Substitutions in an antibody Fv against a Vibrio crAss001_48 related protein

The target, a crAss001_48 related protein from Vibrio: MRNEPDYLIRMEQEQEELQEKIQKLEAFAYHNSKFLTLPLVEQLHLSMQLGHMRAYASVLHARIIDKRIKLGGGCSKFDNDE

The starting Fv, numbered sequentially along each chain: VH: EVQLVESGGGLVQPGGSLRLSCAASGFTFSFDGIHWVRQAPGKGLEWVAVIIVWLDITAYADSVKGRFTISADTSKNTAYLQMNSLRAEDTAVYYCAREDIYDPDISGYWGQGTLVTVSS VL: DIQMTQSPSSLSASVGDRVTITCRASQDIGILLAWYQQKPGKAPKLLIYSADKLESGVPSRFSGSGSGTDFTLTISSLQPEDFATYYCQQDYSLRDTFGQGTKVEIK

Predicted complex (target, then binder):
């Protein structure tokens, strides 16, 4: 099986790292009482940050899928690749 | 294995400064909380400061607020306690301790401590 | 700050005795309380977390109970190695304050 291009490997690594950060922030915000002892403004900002991180992860995931489809999109040939 | 090693303690005059280091190994430093806890000779444990490195969240005991600064360098897997305007009552063994902020039930890993003596 | 008050401040006991130490928080902390043992010249050692959960490698003669504001550490049959100072610590807020300690001495 052919190896993935370097750019796709980097995108997948970025997605994995982002998902780990999302999971850690979710655990802190939803399940750690220390979150509720922060100033309310900080609680709001962290919740907003989590929302933006999830949105970014969703778009990055969609882009990764699209790149994979284009790589597999025809027999053994890629229109723009060498 | 999880390890924490403190360094930077020593003898200092009142009004002086010291920087303590807490070098960590065996865990992902950036996602954990690192605490400093001190113990004056013959006294109990006193919580001093915490940093949650990834989120850049810090807190300080009232006795040190404005004089001490906690920080971290993830590239060196090390936390620091910058101690300024030191007083005789800051004399203590200083421990660093790990907290898993994603499982708040556990903070069982402590260093061996470093002695700070503030004396004329 | 959440204030943690231990009782007693010291006690004398014999090997084999049942020892009970209490800790009271100034506000409801749920079950977010830890118990530590410290021997002279050593770093504190975690015994109990989440009020009643035994840390790995800690003998079963140690137990914890309580929730809310009132917590208890019990040693069911005191052993020679258990003569030490014991601390409670709340893990509810970022400012993880300790109790003042309870020294357990040989009678």
């Amino acid at each position: 099986m052919r190896n993935e291009p370097d750019y796709l490997i980097r995108m997948e690594q970025e997605q994995e790292e982002l998902q780990e950060k999302i999971q850690k922030l979710e655990a802190f915000a939803y399940h750690n009482s220390k979150f509720l002892t922060l100033p309310l403004v900080e609680q709001l900002h962290l919740s907003m940050q989590l929302g933006h991180m999830r949105a970014y992860a969703s778009v990055l995931h969609a882009r990764i899928i699209d790149k994979r489809i284009k790589l597999g999109g025809g027999c053994s040939k890629f229109d723009n690749d060498e | 294995e999880v390890q924490l090693v403190e360094s930077g303690g020593g003898l200092v005059q009142p009004g002086g400064s010291l920087r303590l280091s807490c070098a960590a190994s065996g865990f992902t430093f950036s996602f954990d909380g690192i605490h400093w806890v001190r113990q004056a000779p013959g006294k109990g444990l006193e919580w001093v400061a915490v940093i949650i490195v990834w989120l850049d969240i810090t807190a300080y005991a009232d006795s040190v607020k404005g004089r001490f600064t906690i920080s971290a360098d993830t590239s060196k897997n090390t936390a620091y306690l910058q101690m300024n305007s030191l007083r005789a009552e800051d004399t203590a063994v200083y421990y660093c301790a790990r907290e898993d902020i994603y499982d708040p039930d556990i903070s069982g890993y402590w260093g061996q401590g470093t002695l700070v003596t503030v004396s004329s | 700050d959440i204030q943690m008050t231990q009782s007693p401040s010291s006690l004398s006991a014999s090997v084999g005795d049942r020892v009970t130490i209490t800790c009271r928080a100034s506000q409801d902390i749920g079950i977010l309380l830890a118990w530590y043992q410290q021997k002279p010249g050593k770093a504190p050692k975690l015994l109990i977390y989440s009020a009643d959960k035994l840390e790995s490698g800690v003998p079963s003669r140690f137990s914890g109970s309580g929730s809310g504001t009132d917590f208890t550490l019990t040693i069911s049959s005191l052993q020679p190695e258990d003569f030490a100072t014991y601390y409670c610590q709340q893990d509810y807020s970022l400012r993880d304050t300790f109790g003042q300690g309870t020294k357990v001495e040989i009678k």

The target site is mostly helical, spanning E20, K21, K24, L25, A27, F28, S33, K34, T37, E42 and L46, with N32 and L38 in loops. All structures and binding outcomes here are computer predictions, not measurements.

1. Problem: Does light-chain Y92->L + S93->K hold the target more tightly than the starting design? Solution: Seemingly not; its predicted grip loosens. In CDR-L3, leucine keeps the backbone hydrogen bond to target S33 but loses the one with K34, along with tyrosine's packing against S33 and T37. Lysine meets T37 as serine did, so the missing ring is the likelier cause.

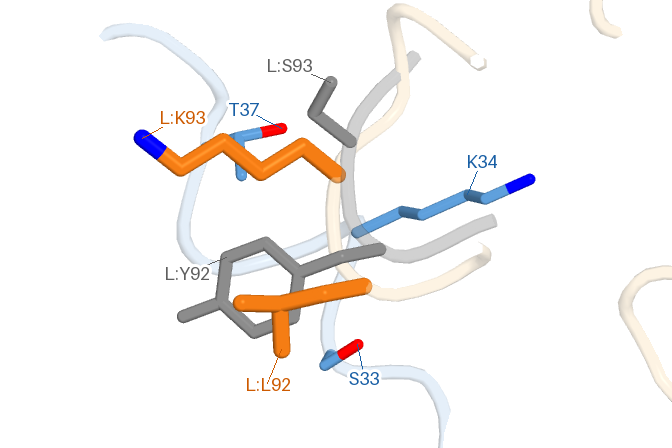
Light-chain Y92->L + S93->K near target S33, K34 and T37, with old side chains gray, new ones orange and target residues blue. Dashes in these pictures mark polar contacts in a single prediction; only those that persist from model to model count as bonds in the text.

2. Problem: Determine whether heavy-chain G108->P + light-chain L32->A retains, exceeds or falls short of the running best's binding. Solution: It exceeds it in the model, and both substitutions carry forward. Position 108 (CDR-H3) makes no steady contact, and alanine in CDR-L1 gives up only a glancing touch on target S33. Light-chain S93 gains a backbone hydrogen bond to K34, while heavy-chain L55 leaves L25. Proline may help by stiffening its loop.

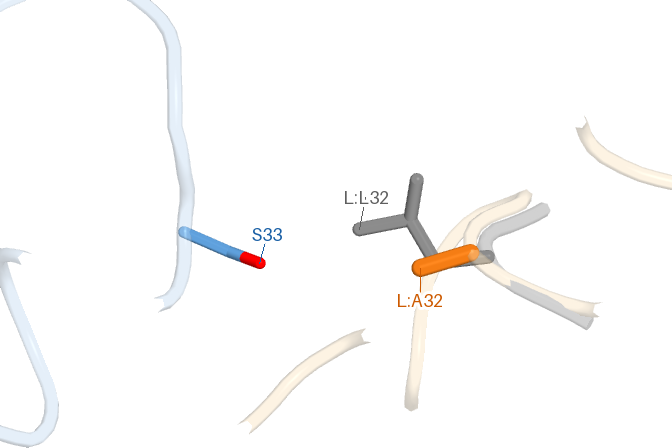
Light-chain L32->A near target S33.

3. Problem: Is heavy-chain I101->V + light-chain D91->T an improvement or a regression? Solution: A predicted improvement, and both are kept. Valine (CDR-H3) preserves isoleucine's contact with target F28 and backbone hydrogen bond to N32. Threonine (CDR-L3) gives up a salt bridge with K34, while heavy-chain L55 and I57 settle against L25 and F28 respectively. With heavy-chain E99 and light-chain D96 nearby, K34 may not need another acid.

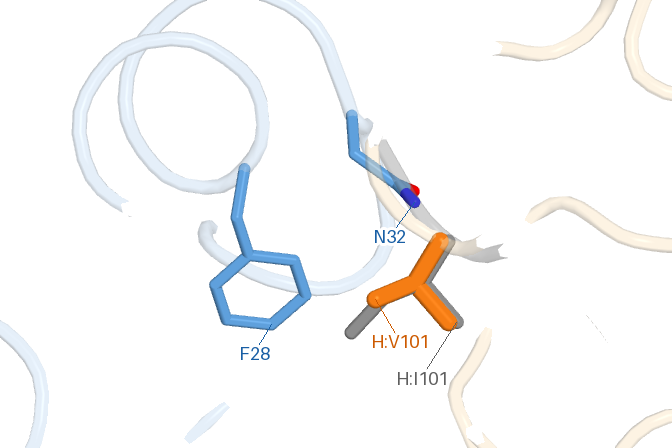
Heavy-chain I101->V near target F28 and N32.

4. Problem: Does heavy-chain F31->E + light-chain Y92->Q undermine what the running best does well? Solution: Yes, predicted binding weakens. F31 (CDR-H1) lies across target E20, K21 and K24; glutamate forms a salt bridge with K24 but leaves K21 and brings like charge close to E20. Glutamine adds a hydrogen bond to S33 but loses the packing on S33 and T37. The polar gains apparently cannot replace the rings.

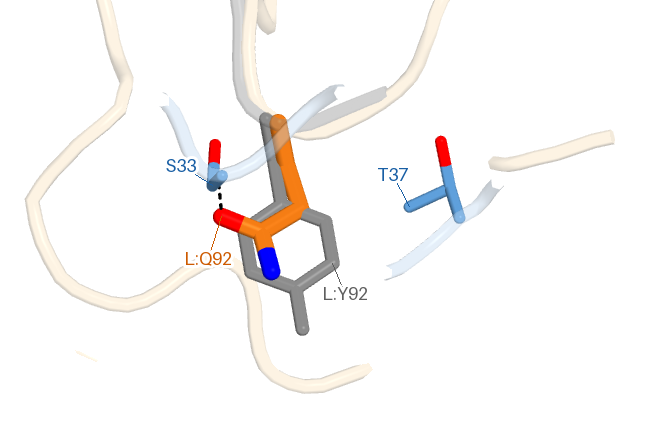
Light-chain Y92->Q near target S33 and T37.

5. Problem: Does heavy-chain E99->Q + Y102->M hold on more tightly? Solution: Seemingly not; its predicted grip loosens greatly. Both sit in CDR-H3. Neutral glutamine loses the salt bridge to target K34, while methionine still reaches K24 and F28. Heavy-chain I57 also leaves F28. The lost charge, the lost ring or both could be responsible.

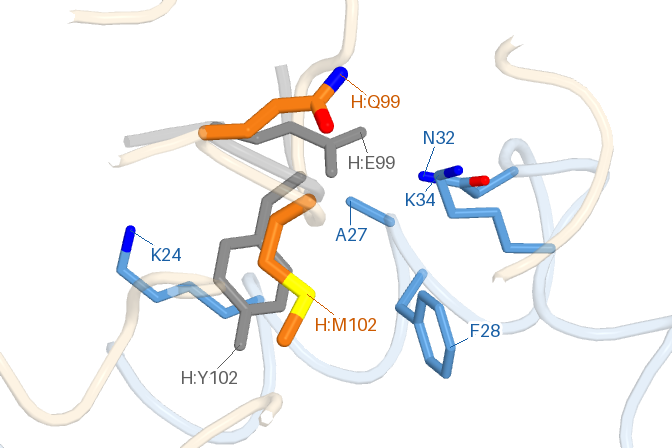
Heavy-chain E99->Q + Y102->M near target K24, A27, F28, N32 and K34.

6. Problem: Determine how heavy-chain E99->D + Y102->L compares with the running best. Solution: Its predicted binding falls far short. Aspartate keeps the charge but makes no steady contact, probably being too short to reach target K34. Leucine stays against K24 but exchanges F28 for A27, giving up a contact between aromatic rings.

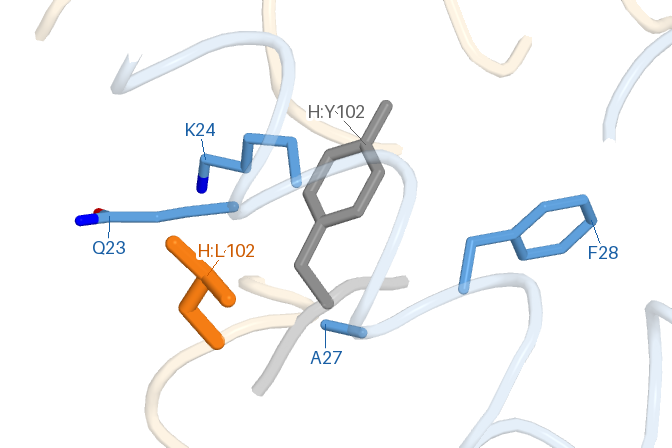
Heavy-chain Y102->L near target Q23, K24, A27 and F28.

7. Problem: Is heavy-chain Y102->W + light-chain S93->Q + L94->Y an improvement or a regression? Solution: A large predicted regression. The model cannot place this candidate confidently, so its contacts are unknown. All three side chains grow: Y102 normally meets target K24 and F28, while S93 and L94 in CDR-L3 cover K34, T37 and L38. Crowding is one possible explanation.

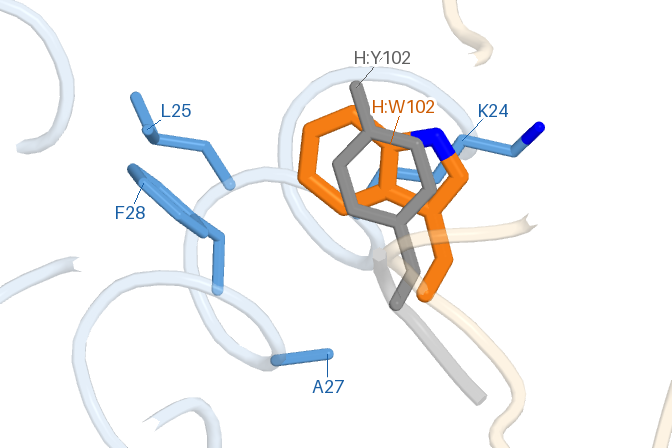
Heavy-chain Y102->W near target K24, L25, A27 and F28.

8. Problem: Does heavy-chain E99->L + light-chain D96->Y undermine the running best? Solution: Yes, severely, according to the prediction. No reliable bound arrangement emerges. These CDR-H3 and CDR-L3 acids both form salt bridges with target K34, and uncharged replacements plausibly leave that lysine without a countercharge.

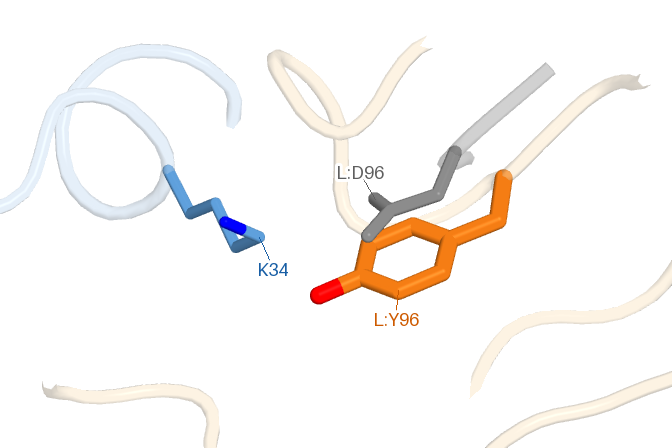
Light-chain D96->Y near target K34.

9. Problem: Does heavy-chain I52->L + light-chain L94->M grip more tightly? Solution: Seemingly not; its predicted grip stays similar, and neither is kept. Leucine (CDR-H2) still meets target F28, and methionine still covers K34 and L38, as suits swaps among similar hydrophobic residues. Heavy-chain I57 leaves F28 and E99 loses its salt bridge without evident cost, so that bridge alone may not explain the earlier losses.

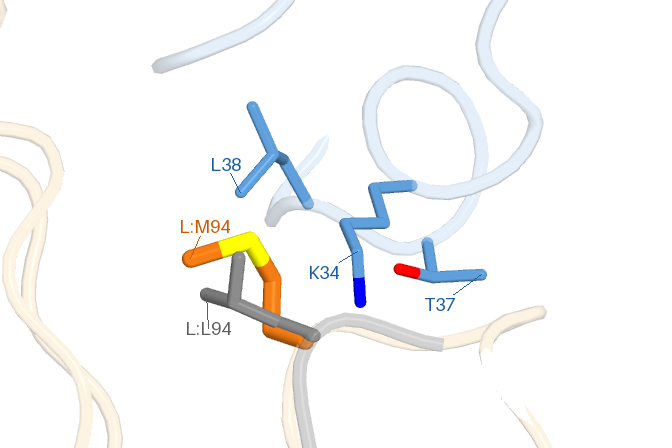
Light-chain L94->M near target K34, T37 and L38.

10. Problem: Determine whether heavy-chain F29->L + G33->A + S107->P retains, exceeds or falls short of the running best's binding. Solution: It is predicted to exceed it, and all three carry forward. Positions 29 and 33 (CDR-H1) and 107 (CDR-H3) make no steady target contact before or after, so contacts do not explain the gain. Alanine and proline restrict the backbone and might steady the loops.

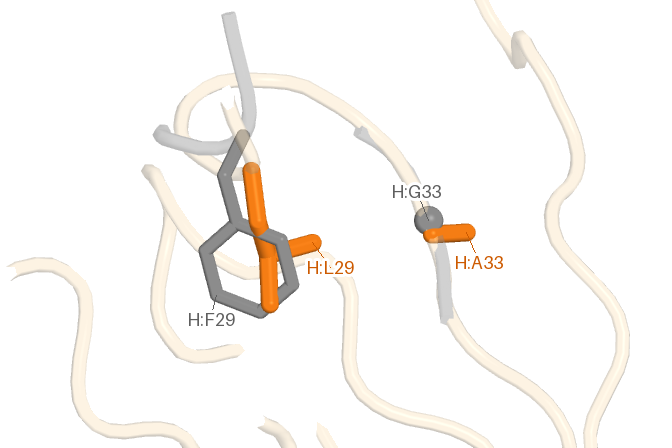
Heavy-chain F29->L + G33->A, with no target residue close enough to draw.

11. Problem: Is heavy-chain V53->A + D56->G + V101->L an improvement or a regression? Solution: An improvement in predicted binding, and it becomes the running best. Positions 53 and 56 (CDR-H2) stay off the target, and leucine keeps valine's contacts with F28, K34 and N32. Heavy-chain W54 trades target M53 for K24, Y102 gains A27, and I52 leaves F28. The loops may sit better, but no single substitution can be credited.

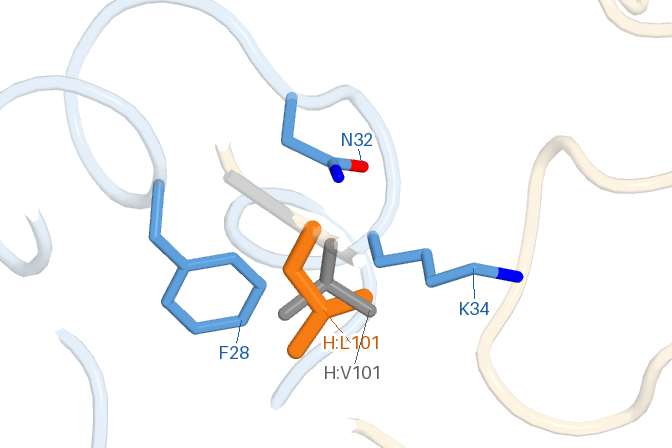
Heavy-chain V101->L near target F28, N32 and K34.

12. Problem: Does heavy-chain L55->Y + L101->E + Y102->M undermine the running best? Solution: Yes, modelled binding drops sharply. Tyrosine (CDR-H2) reaches target L46 and hydrogen-bonds to the L25 backbone, and glutamate adds a hydrogen bond to N32. But positions 101 and 102 both leave F28, and heavy-chain W54 leaves K24 and L25. Although heavy-chain I52 and I57 move onto F28, the lost hydrophobic cover probably outweighs the gains.

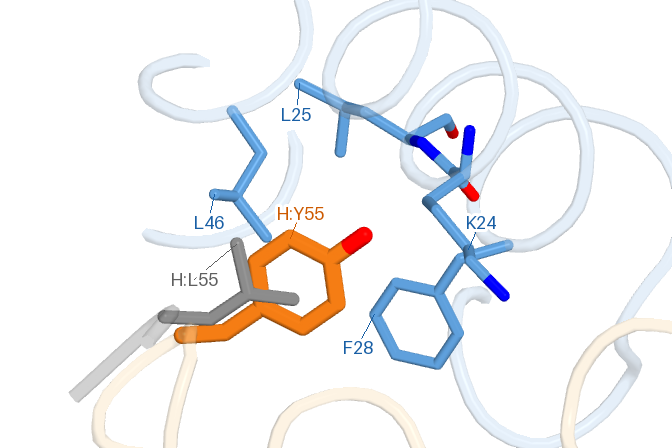
Heavy-chain L55->Y near target K24, L25, F28 and L46.

13. Problem: Does heavy-chain E99->N + Y102->W + light-chain T91->V hold on more tightly? Solution: Seemingly not; its predicted grip is far looser. Tryptophan covers target K24, A27 and F28 as tyrosine does, and valine keeps a backbone hydrogen bond to K34. Asparagine loses the K34 salt bridge, and heavy-chain W54 leaves K24. Position 99 is again a suspect, though it never changes without a partner.

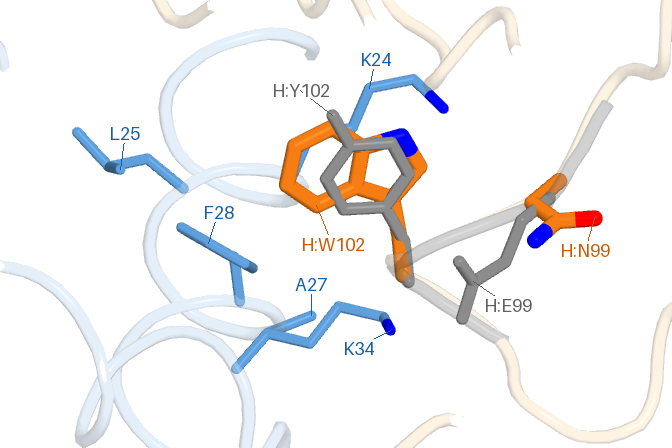
Heavy-chain E99->N + Y102->W near target K24, L25, A27, F28 and K34.

14. Problem: Determine how heavy-chain F31->L + L55->F + light-chain L94->Y compares with the running best. Solution: It falls far short in predicted binding. Phenylalanine at 55 adds target L46 to L25 and F28, but leucine at 31 keeps only K24, losing E20 and K21. Tyrosine at 94 holds L38 but leaves K34, and heavy-chain Y102 leaves A27. Thinner packing along the lysines may be the cost.

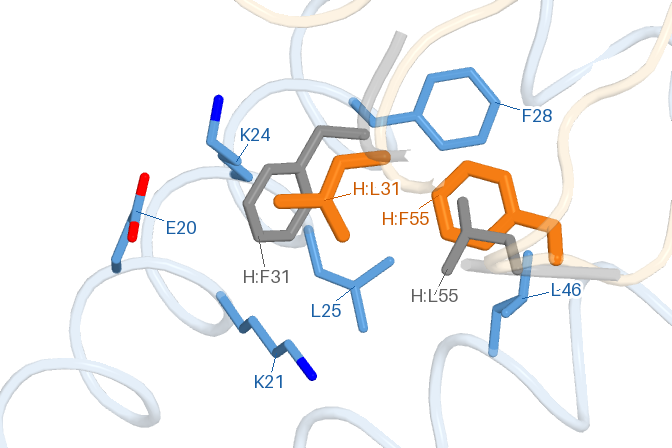
Heavy-chain F31->L + L55->F near target E20, K21, K24, L25, F28 and L46.

15. Problem: Is heavy-chain Y102->L + light-chain Y92->R an improvement or a regression? Solution: A steep regression in the model. Leucine trades target F28 for Q23, and arginine keeps S33 but loses T37 and the backbone bond with K34. Heavy-chain L101 also lets go of N32 and K34. New salt bridges from heavy-chain D32 and D100 to K24 apparently cannot compensate.

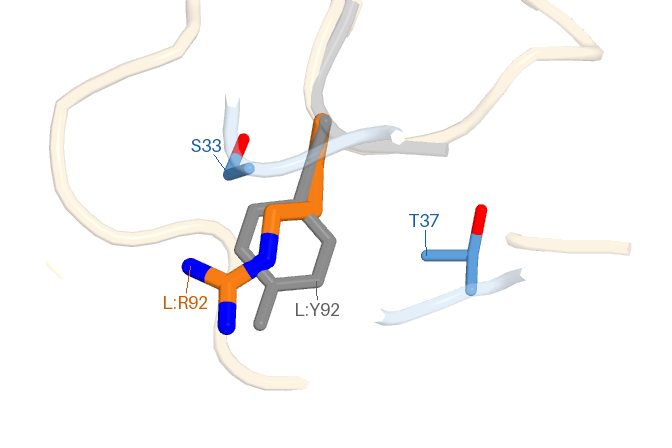
Light-chain Y92->R near target S33 and T37.

16. Problem: Does heavy-chain L101->V + light-chain A32->N + T91->N undermine the running best? Solution: No, it is predicted to keep pace, and the running best stands. Valine preserves the contacts with target F28, N32 and K34. Asparagine at 32 only brushes S33, and at 91 it keeps the backbone hydrogen bond to K34. Heavy-chain I52 and I57 gain F28 without evident benefit.

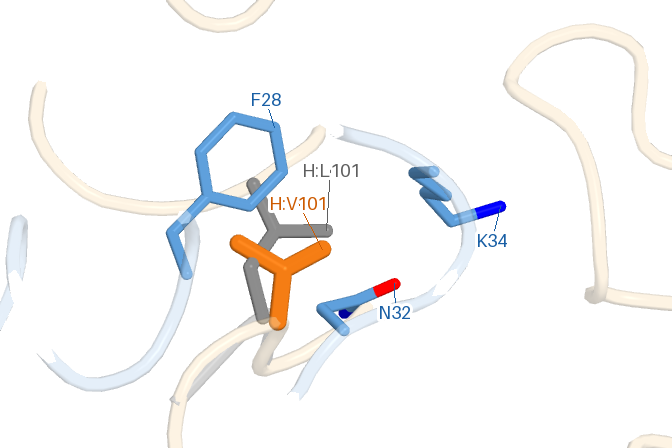
Heavy-chain L101->V near target F28, N32 and K34.

The overall best is candidate 11, with a confidently modelled interface and far better predicted binding than the start. It carries heavy-chain F29->L + G33->A + V53->A + D56->G + I101->L + S107->P + G108->P and light-chain L32->A + D91->T.

Its sequence: VH: EVQLVESGGGLVQPGGSLRLSCAASGFTLSFDAIHWVRQAPGKGLEWVAVIIAWLGITAYADSVKGRFTISADTSKNTAYLQMNSLRAEDTAVYYCAREDLYDPDIPPYWGQGTLVTVSS VL: DIQMTQSPSSLSASVGDRVTITCRASQDIGIALAWYQQKPGKAPKLLIYSADKLESGVPSRFSGSGSGTDFTLTISSLQPEDFATYYCQQTYSLRDTFGQGTKVEIK

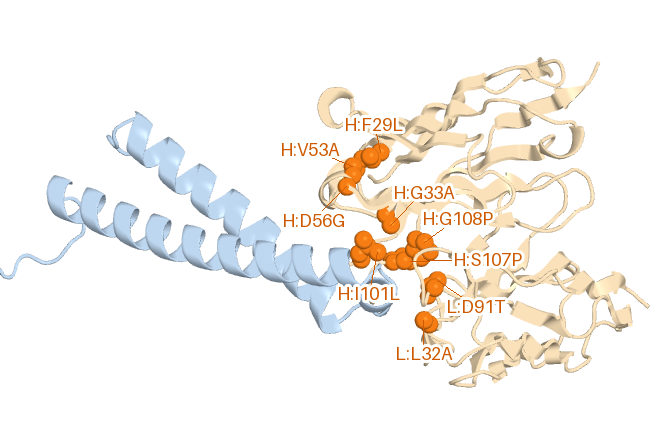
The final complex, with target pale blue, binder pale orange and side chains that differ from the start as orange spheres.

The predictions favor aromatic and hydrophobic cover for the target's E20 to F28 stretch: heavy-chain F31, W54, L55 and Y102, with leucine or valine at 101. Around target K34 they favor the acids heavy-chain E99 and light-chain D96, with a small neutral residue sufficing at light-chain 91. Light-chain Y92 and S93 supply backbone hydrogen bonds and cover T37, while heavy-chain I57 and a leucine or methionine at light-chain 94 meet L38.

Gains come with these contacts preserved and the surrounding loop positions adjusted, including prolines in CDR-H3. The predictions disfavor shortening or neutralizing heavy-chain E99, replacing heavy-chain F31, Y102 or light-chain Y92, putting tyrosine at light-chain 94, and trading hydrophobic packing for polar bonds. Because every candidate combines substitutions, each single-position preference remains an inference.